Interviewer: The target is Protein cII from Bacillales, possibly a single domain of it: MAKTEETVRLETDIYTATKKLGIYCCYEVTIGIGGNERVDYMTLDSKGIFRCYEIKVSVSDFRSKAKNSFCGHYNYYVMTDELYQKVKDEIPKHVGVYIGTQSKKRAIRQIPLVSEDVLMMSLLRSLSREADKLYKSGRSSYVDTMNATVRRLQRDLEHSRGLFRDLQRDVITKYGRNWHKEEVL

The starting minibinder is: SEKIIRMLMNLMRAKDTVKEQEKEGQIPKKVAKKHKKLMKKVEKILKSGDDSKKSMKKAYKLFKKALKLYVDNGLMSEEAFEAQLKQI

In silico complex, binder last:
């Protein structure tokens, strides 16, 4: 179904509120390789924090049984003030709210539903998808910018995987050395 | 063992999360204290190196109790709770 003008407006608002130098952002991020879960808008900041946003334009949209992929460290609804007033008591304590460009309710820090590696790969795939669209559209200045963003995220992913491998090694060294059977366990 | 290492890594993620929640004033002090106490018990079991079915079941139950504390206080959804249980 085509996006409503209000949906596009809210998408623009959350982009305006969140996009800064050093922040990756993408609409319609599919989580996992064959996943049925999709985040309407996702950001990743320089500290490695994932924020997921779900855009809601009506009460029926908000109350639908469609899964909300609140899989980030902080998770939010993006809605109009009118919708917020109707549903505010139904919003989980840990989920934040943006009304247009304004943060109305803070999100509570969560343990992500999937690993940070999965989130980063999901974001990378989605950014690569958008870069491909821009390339095919012939808008070369935007394509160059998007390709630079994808390559930067690729480097960040490799760095993050290196840190993860280092952490695994440290955990194995610290706790694996205590694993051998000095006594019957 | 892979099970002990996996649970230790998830323990570290949980400890980081509580640390940030406390820093941001988002978790009642009493709840954070209970959660940390449960995590210490899990850590003690894992550090013993005993990966027997009985020992791992005990660690799992304690970790689950810590996660349930989040759900009971509105800090985590039931869906997120179930997802975390599959990971530990």

Designer: Every structure and binding effect here is a computational prediction, not a measurement.

Interviewer: Should proline in place of the binder's Glu24, with phenylalanine in place of Leu75, go into affinity maturation?

Designer: No; predicted binding falls sharply. Glu24 hydrogen-bonds to target Tyr74 and Arg106, while Leu75 rests against target Ile108. The variant has no reliable placement. Proline may disrupt the first helix, but either mutation could be responsible.

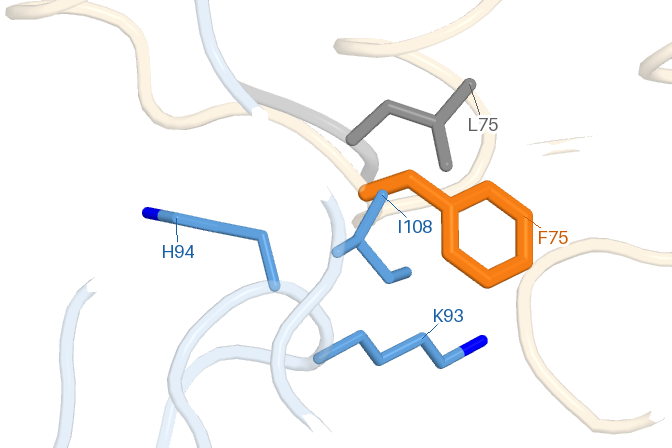
Phenylalanine in place of Leu75 near target Lys93, His94 and Ile108, with the old side chain gray, the new orange and the target blue. The close-ups each come from a single predicted structure, whose polar contacts are dashed; a bond that most other predictions lack is treated as absent in the text.

Interviewer: How would binding shift with serine in place of Thr17 and methionine in place of Gln21?

Designer: It would likely weaken greatly, and the docking becomes uncertain. Serine lacks a methyl that Thr17 can set against target residues 109 to 111, and methionine cannot replace Gln21's hydrogen bond to the target's Arg109 backbone. Either loss might matter.

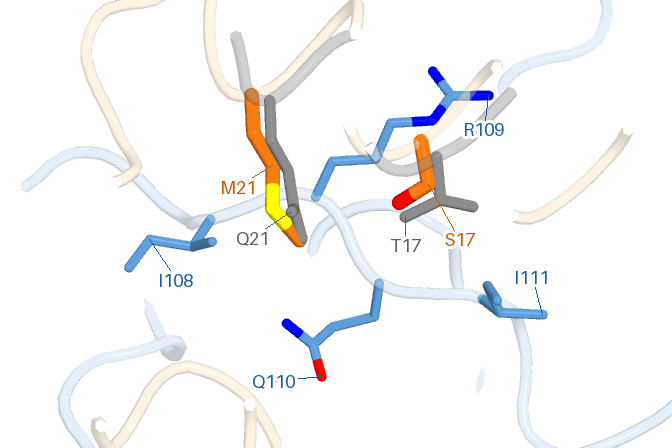
Serine at 17 and methionine at 21 beside target Ile108 through Ile111.

Interviewer: Does isoleucine in place of Met76 favour binding?

Designer: It is predicted to be neutral. Both side chains only graze target His94 and Gln110, so this loop position probably tolerates a similar hydrophobic residue. Methionine stays.

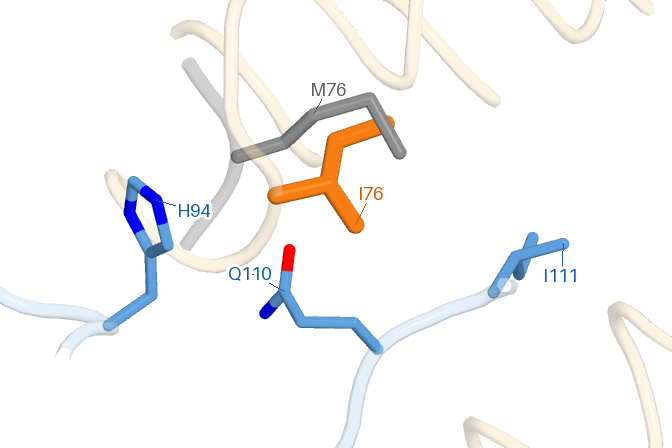
Isoleucine in place of Met76 near target His94, Gln110 and Ile111.

Interviewer: Is the variant with aspartate in place of Glu20 stronger or weaker than the running best?

Designer: Weaker, by prediction. Aspartate adds a salt bridge to target Arg109, and binder Glu24 gains one to target Arg106. But Glu24 leaves target Tyr74, and binder Gln26 loses its bond to the Arg109 backbone. The new charge pairs apparently don't compensate.

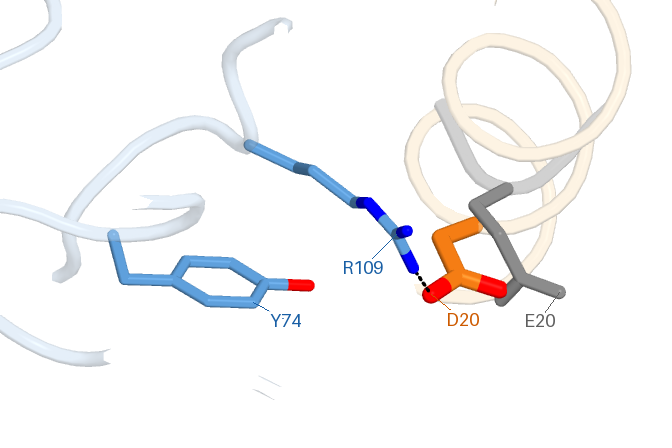
Aspartate in place of Glu20 beside target Tyr74 and Arg109.

Interviewer: Should the next step adopt threonine in place of Gln26?

Designer: It's optional; predicted binding holds level. The shorter loop residue still lies against target Ile108 but drops the hydrogen bonds to the target's Ala107 and Arg109 backbone, suggesting they are dispensable. Glutamine remains for now.

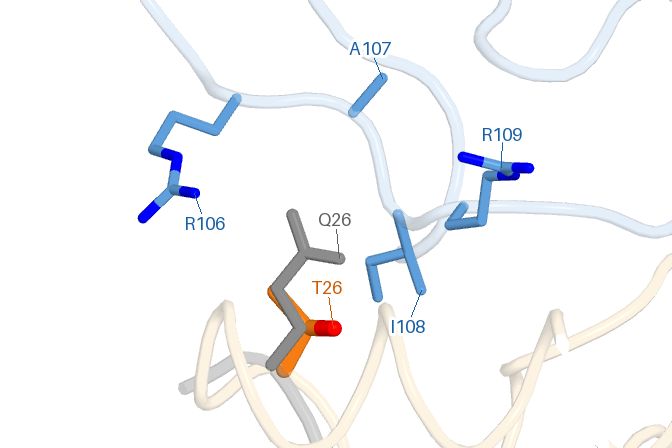
Threonine in place of Gln26 beside target Arg106 through Arg109.

Interviewer: How would binding shift with valine in place of Gln84?

Designer: It would probably strengthen, so this becomes the running best. Valine, in the fourth helix, keeps the contact with target Ile111 and plausibly suits that nonpolar partner better. It gives up a hydrogen bond to the target's Pro112 backbone, but binder Arg13 and Gln87 now bond there, and Gln87 also meets target Val114.

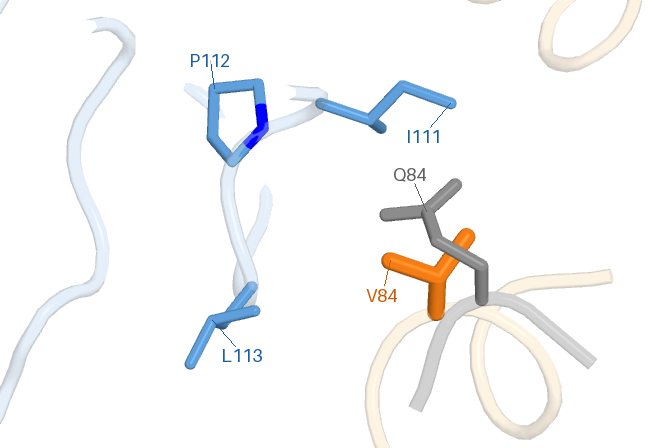
Valine in place of Gln84 beside target Ile111, Pro112 and Leu113.

Interviewer: Does asparagine in place of Ala83 favour binding or disfavour it?

Designer: The prediction disfavours it. Alanine sits against target Leu113, which asparagine only brushes, and binder Gln87 loses its new contacts. A larger, polar group seems a poor match for that leucine.

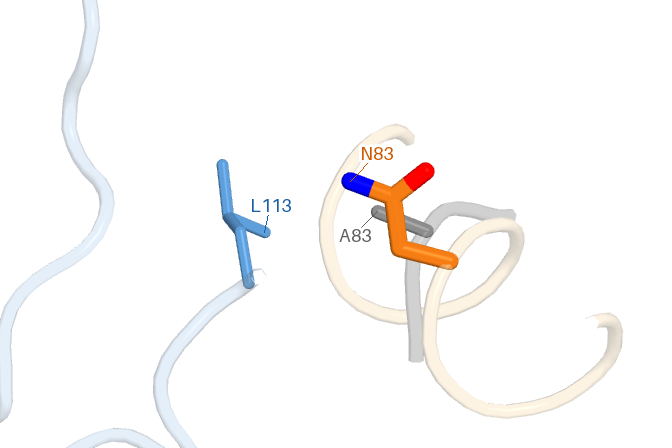
Asparagine in place of Ala83 beside target Leu113.

Interviewer: Is the binder stronger or weaker with threonine in place of Ile4 and isoleucine in place of Leu8?

Designer: Much weaker in the prediction, with no dependable binding arrangement. Ile4 has no lasting target contact, whereas Leu8 leans on target Val171 and Tyr175. Branching near the backbone could spoil that fit, or threonine could destabilise the first helix.

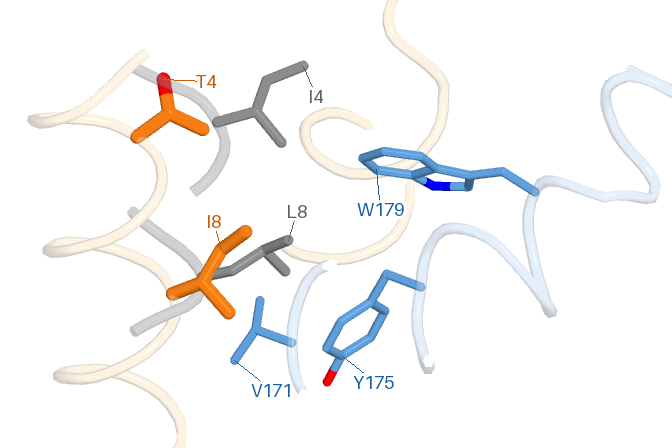
Threonine at 4 and isoleucine at 8, overlaid on the earlier pose, near target Val171, Tyr175 and Trp179.

Interviewer: Should proline in place of Lys47 and serine in place of Met76 go forward?

Designer: No; they seem to undermine predicted binding badly, leaving its geometry unresolved. Lys47 lies against target Tyr175, and proline may distort its helix, the second. Met76 scarcely reaches the target, though serine might remove support within the binder.

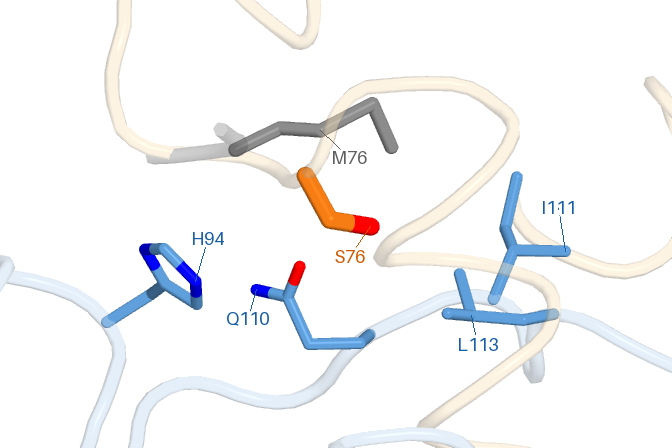
Serine in place of Met76, overlaid on the earlier pose, near target His94, Gln110, Ile111 and Leu113.

Interviewer: What would isoleucine in place of Leu8 and phenylalanine in place of Met76 do to binding?

Designer: It would likely weaken greatly. Phenylalanine reaches target Ile111, but position 8 lets go of target Val171 and Tyr175, and binder Gln87 loses its bonds to the target backbone. Isoleucine at 8 is suspect again, though it never appears alone.

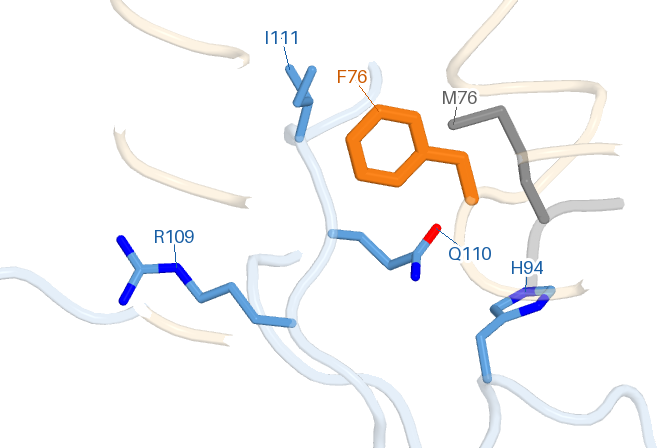
Phenylalanine in place of Met76 near target His94 and Arg109 through Ile111.

Interviewer: Do methionine in place of Leu8 and tyrosine in place of Glu43 favour binding?

Designer: They are predicted to disfavour it. Leu8 and Glu43 both touch target Tyr175, the glutamate through a hydrogen bond, and neither replacement holds a stable target contact. Being hydrophobic or aromatic apparently isn't enough here.

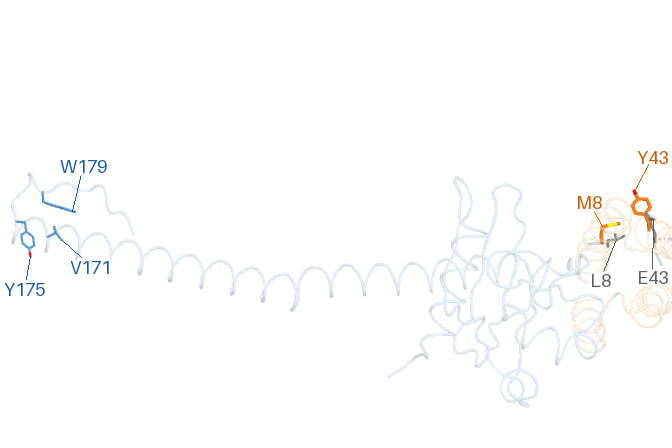
Methionine at 8 and tyrosine at 43 near target Val171, Tyr175 and Trp179.

Interviewer: With asparagine in place of Gln21 and threonine in place of Gln26, is the variant stronger or weaker?

Designer: Stronger, as modelled, and both mutations join the running best. Asparagine keeps the hydrogen bond to the target's Arg109 backbone and also nestles against that residue. Threonine only skims target Arg106 through Ile108, and several contacts disappear elsewhere, so the contacts don't clearly explain the gain.

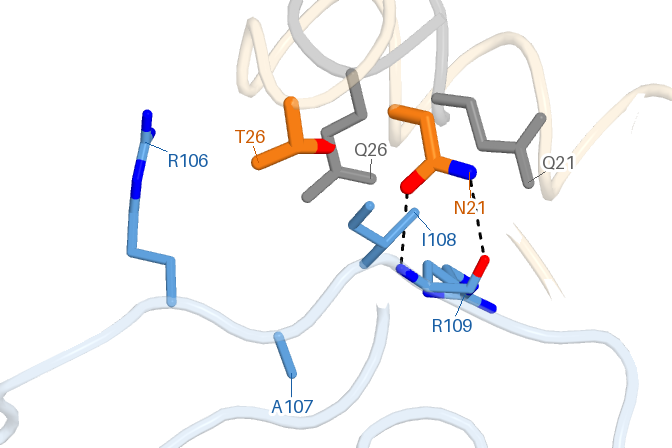
Asparagine at 21 and threonine at 26 beside target Arg106 through Arg109.

Interviewer: Should alanine in place of Glu20 and isoleucine in place of Met76 be included?

Designer: They're optional; predicted binding is about unchanged, and neither is kept. Alanine loosens the contact with target Arg109, and position 76 remains peripheral. The acid at 20 seems unnecessary.

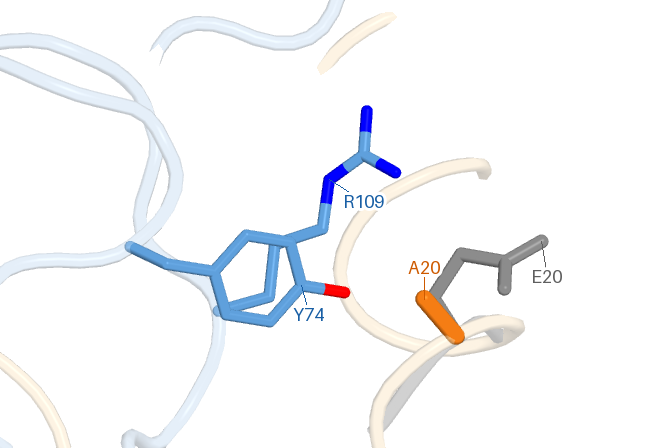
Alanine in place of Glu20 near target Tyr74 and Arg109.

Interviewer: How would binding shift with lysine in place of Leu8 and tryptophan in place of Thr17?

Designer: It would likely weaken a great deal. Lysine keeps target Tyr175 but loses Val171, while tryptophan hydrogen-bonds to the target's Arg109 backbone and touches Ile111. The binder repositions, and its Arg13 loses the salt bridge to target Glu116. Bulk at 17 or charge at 8 could be the cause.

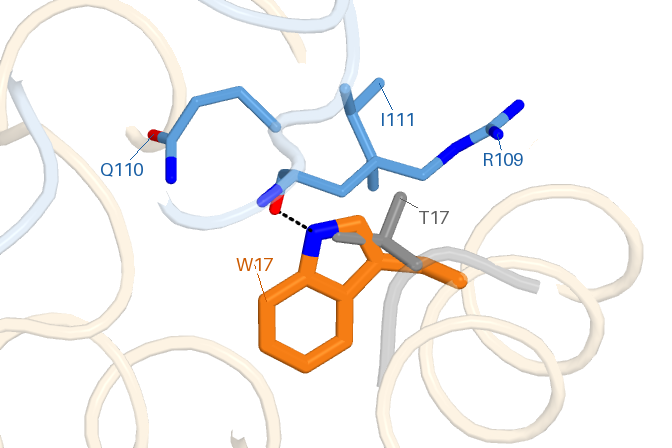
Tryptophan in place of Thr17 beside target Arg109, Gln110 and Ile111.

Interviewer: Does aspartate in place of Gly25 favour binding or disfavour it?

Designer: Disfavours it, computationally. Neither residue stays in touch with the target, yet the binder moves and its Glu24 loses the hydrogen bond to target Tyr74. Glycine may permit a turn after the first helix that aspartate adopts less easily.

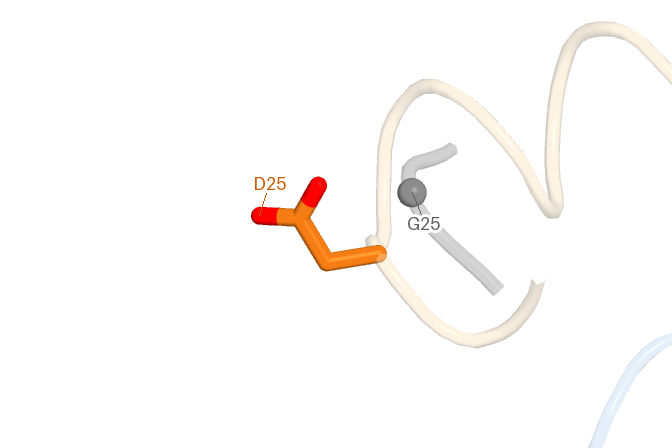
Aspartate in place of Gly25, with the old binder overlaid on the new pose and no target residue close enough to draw.

Interviewer: Is the binder stronger or weaker with glutamate in place of Lys47 and lysine in place of Val84?

Designer: Predicted to be weaker. Both positions keep their target partners, Tyr175 and Ile111, and residue 47 adds a backbone hydrogen bond to target Trp179. However, binder Ala83 parts from target Leu113. Lysine may sit badly on that nonpolar patch, though the charge reversal at 47 could contribute.

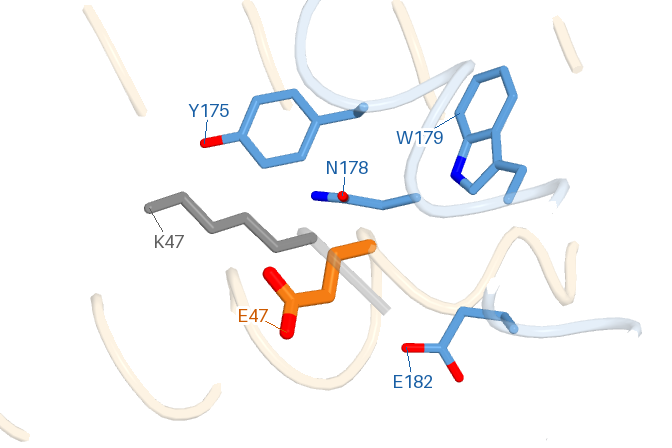
Glutamate in place of Lys47 near target Tyr175, Asn178, Trp179 and Glu182.

Interviewer: Should alanine in place of Glu20 and glutamine in place of Asn21 go into affinity maturation?

Designer: Yes; they seem to boost predicted binding, and both are kept. Alanine rests on target Arg109, while the restored glutamine bonds to that residue's backbone and reaches target Ile108. Binder Thr26 settles against Ile108 too, and binder Arg13 bonds to the target backbone at Pro112 and Val114. The benefit may depend on the combination.

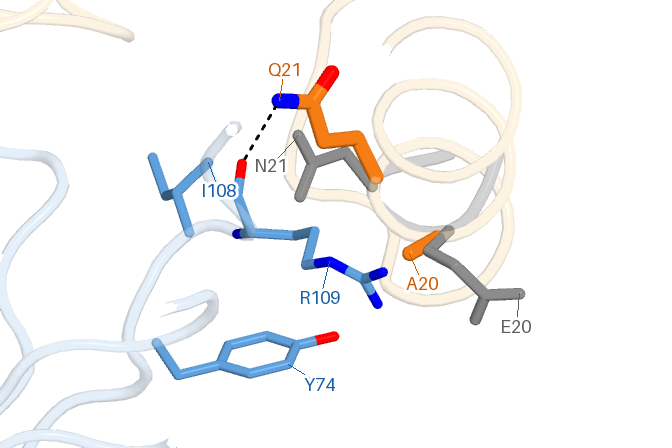
Alanine at 20 and glutamine at 21 beside target Tyr74, Ile108 and Arg109.

Interviewer: Which design is best overall?

Designer: That last one, predicted to bind far better than the start, with a confidently modelled interface. It carries alanine in place of Glu20, threonine in place of Gln26 and valine in place of Gln84: SEKIIRMLMNLMRAKDTVKAQEKEGTIPKKVAKKHKKLMKKVEKILKSGDDSKKSMKKAYKLFKKALKLYVDNGLMSEEAFEAVLKQI

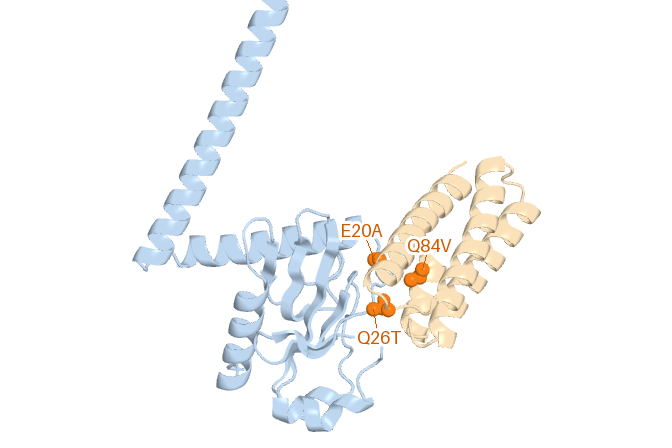
The final complex, target pale blue and binder pale orange, with side chains that differ from the start as orange spheres.

Interviewer: What does this target want from a binder?

Designer: The predictions favour gripping the target loop from Arg106 to Val114 through both backbone hydrogen bonds and nonpolar contact. The binder supplies hydrogen-bond donors with Arg13, Gln87 and an amide at 21. Its compact Thr17, Ala20, Ala83 and Val84 fit against target Arg109 through Leu113, while Thr26 and Leu75 cover target Ile108. Around that, binder Glu24 bonds to target Tyr74, and binder Arg13 and Glu79 pair with target Glu116 and Lys67.

They also favour keeping the binder's Gly25 and avoiding aspartate at 20 and asparagine at 83. Evidence from paired mutations, which is less certain, argues against helix prolines, lysine at 84 and replacing Thr17 or Leu8, although Leu8 is not among the final design's main contacts.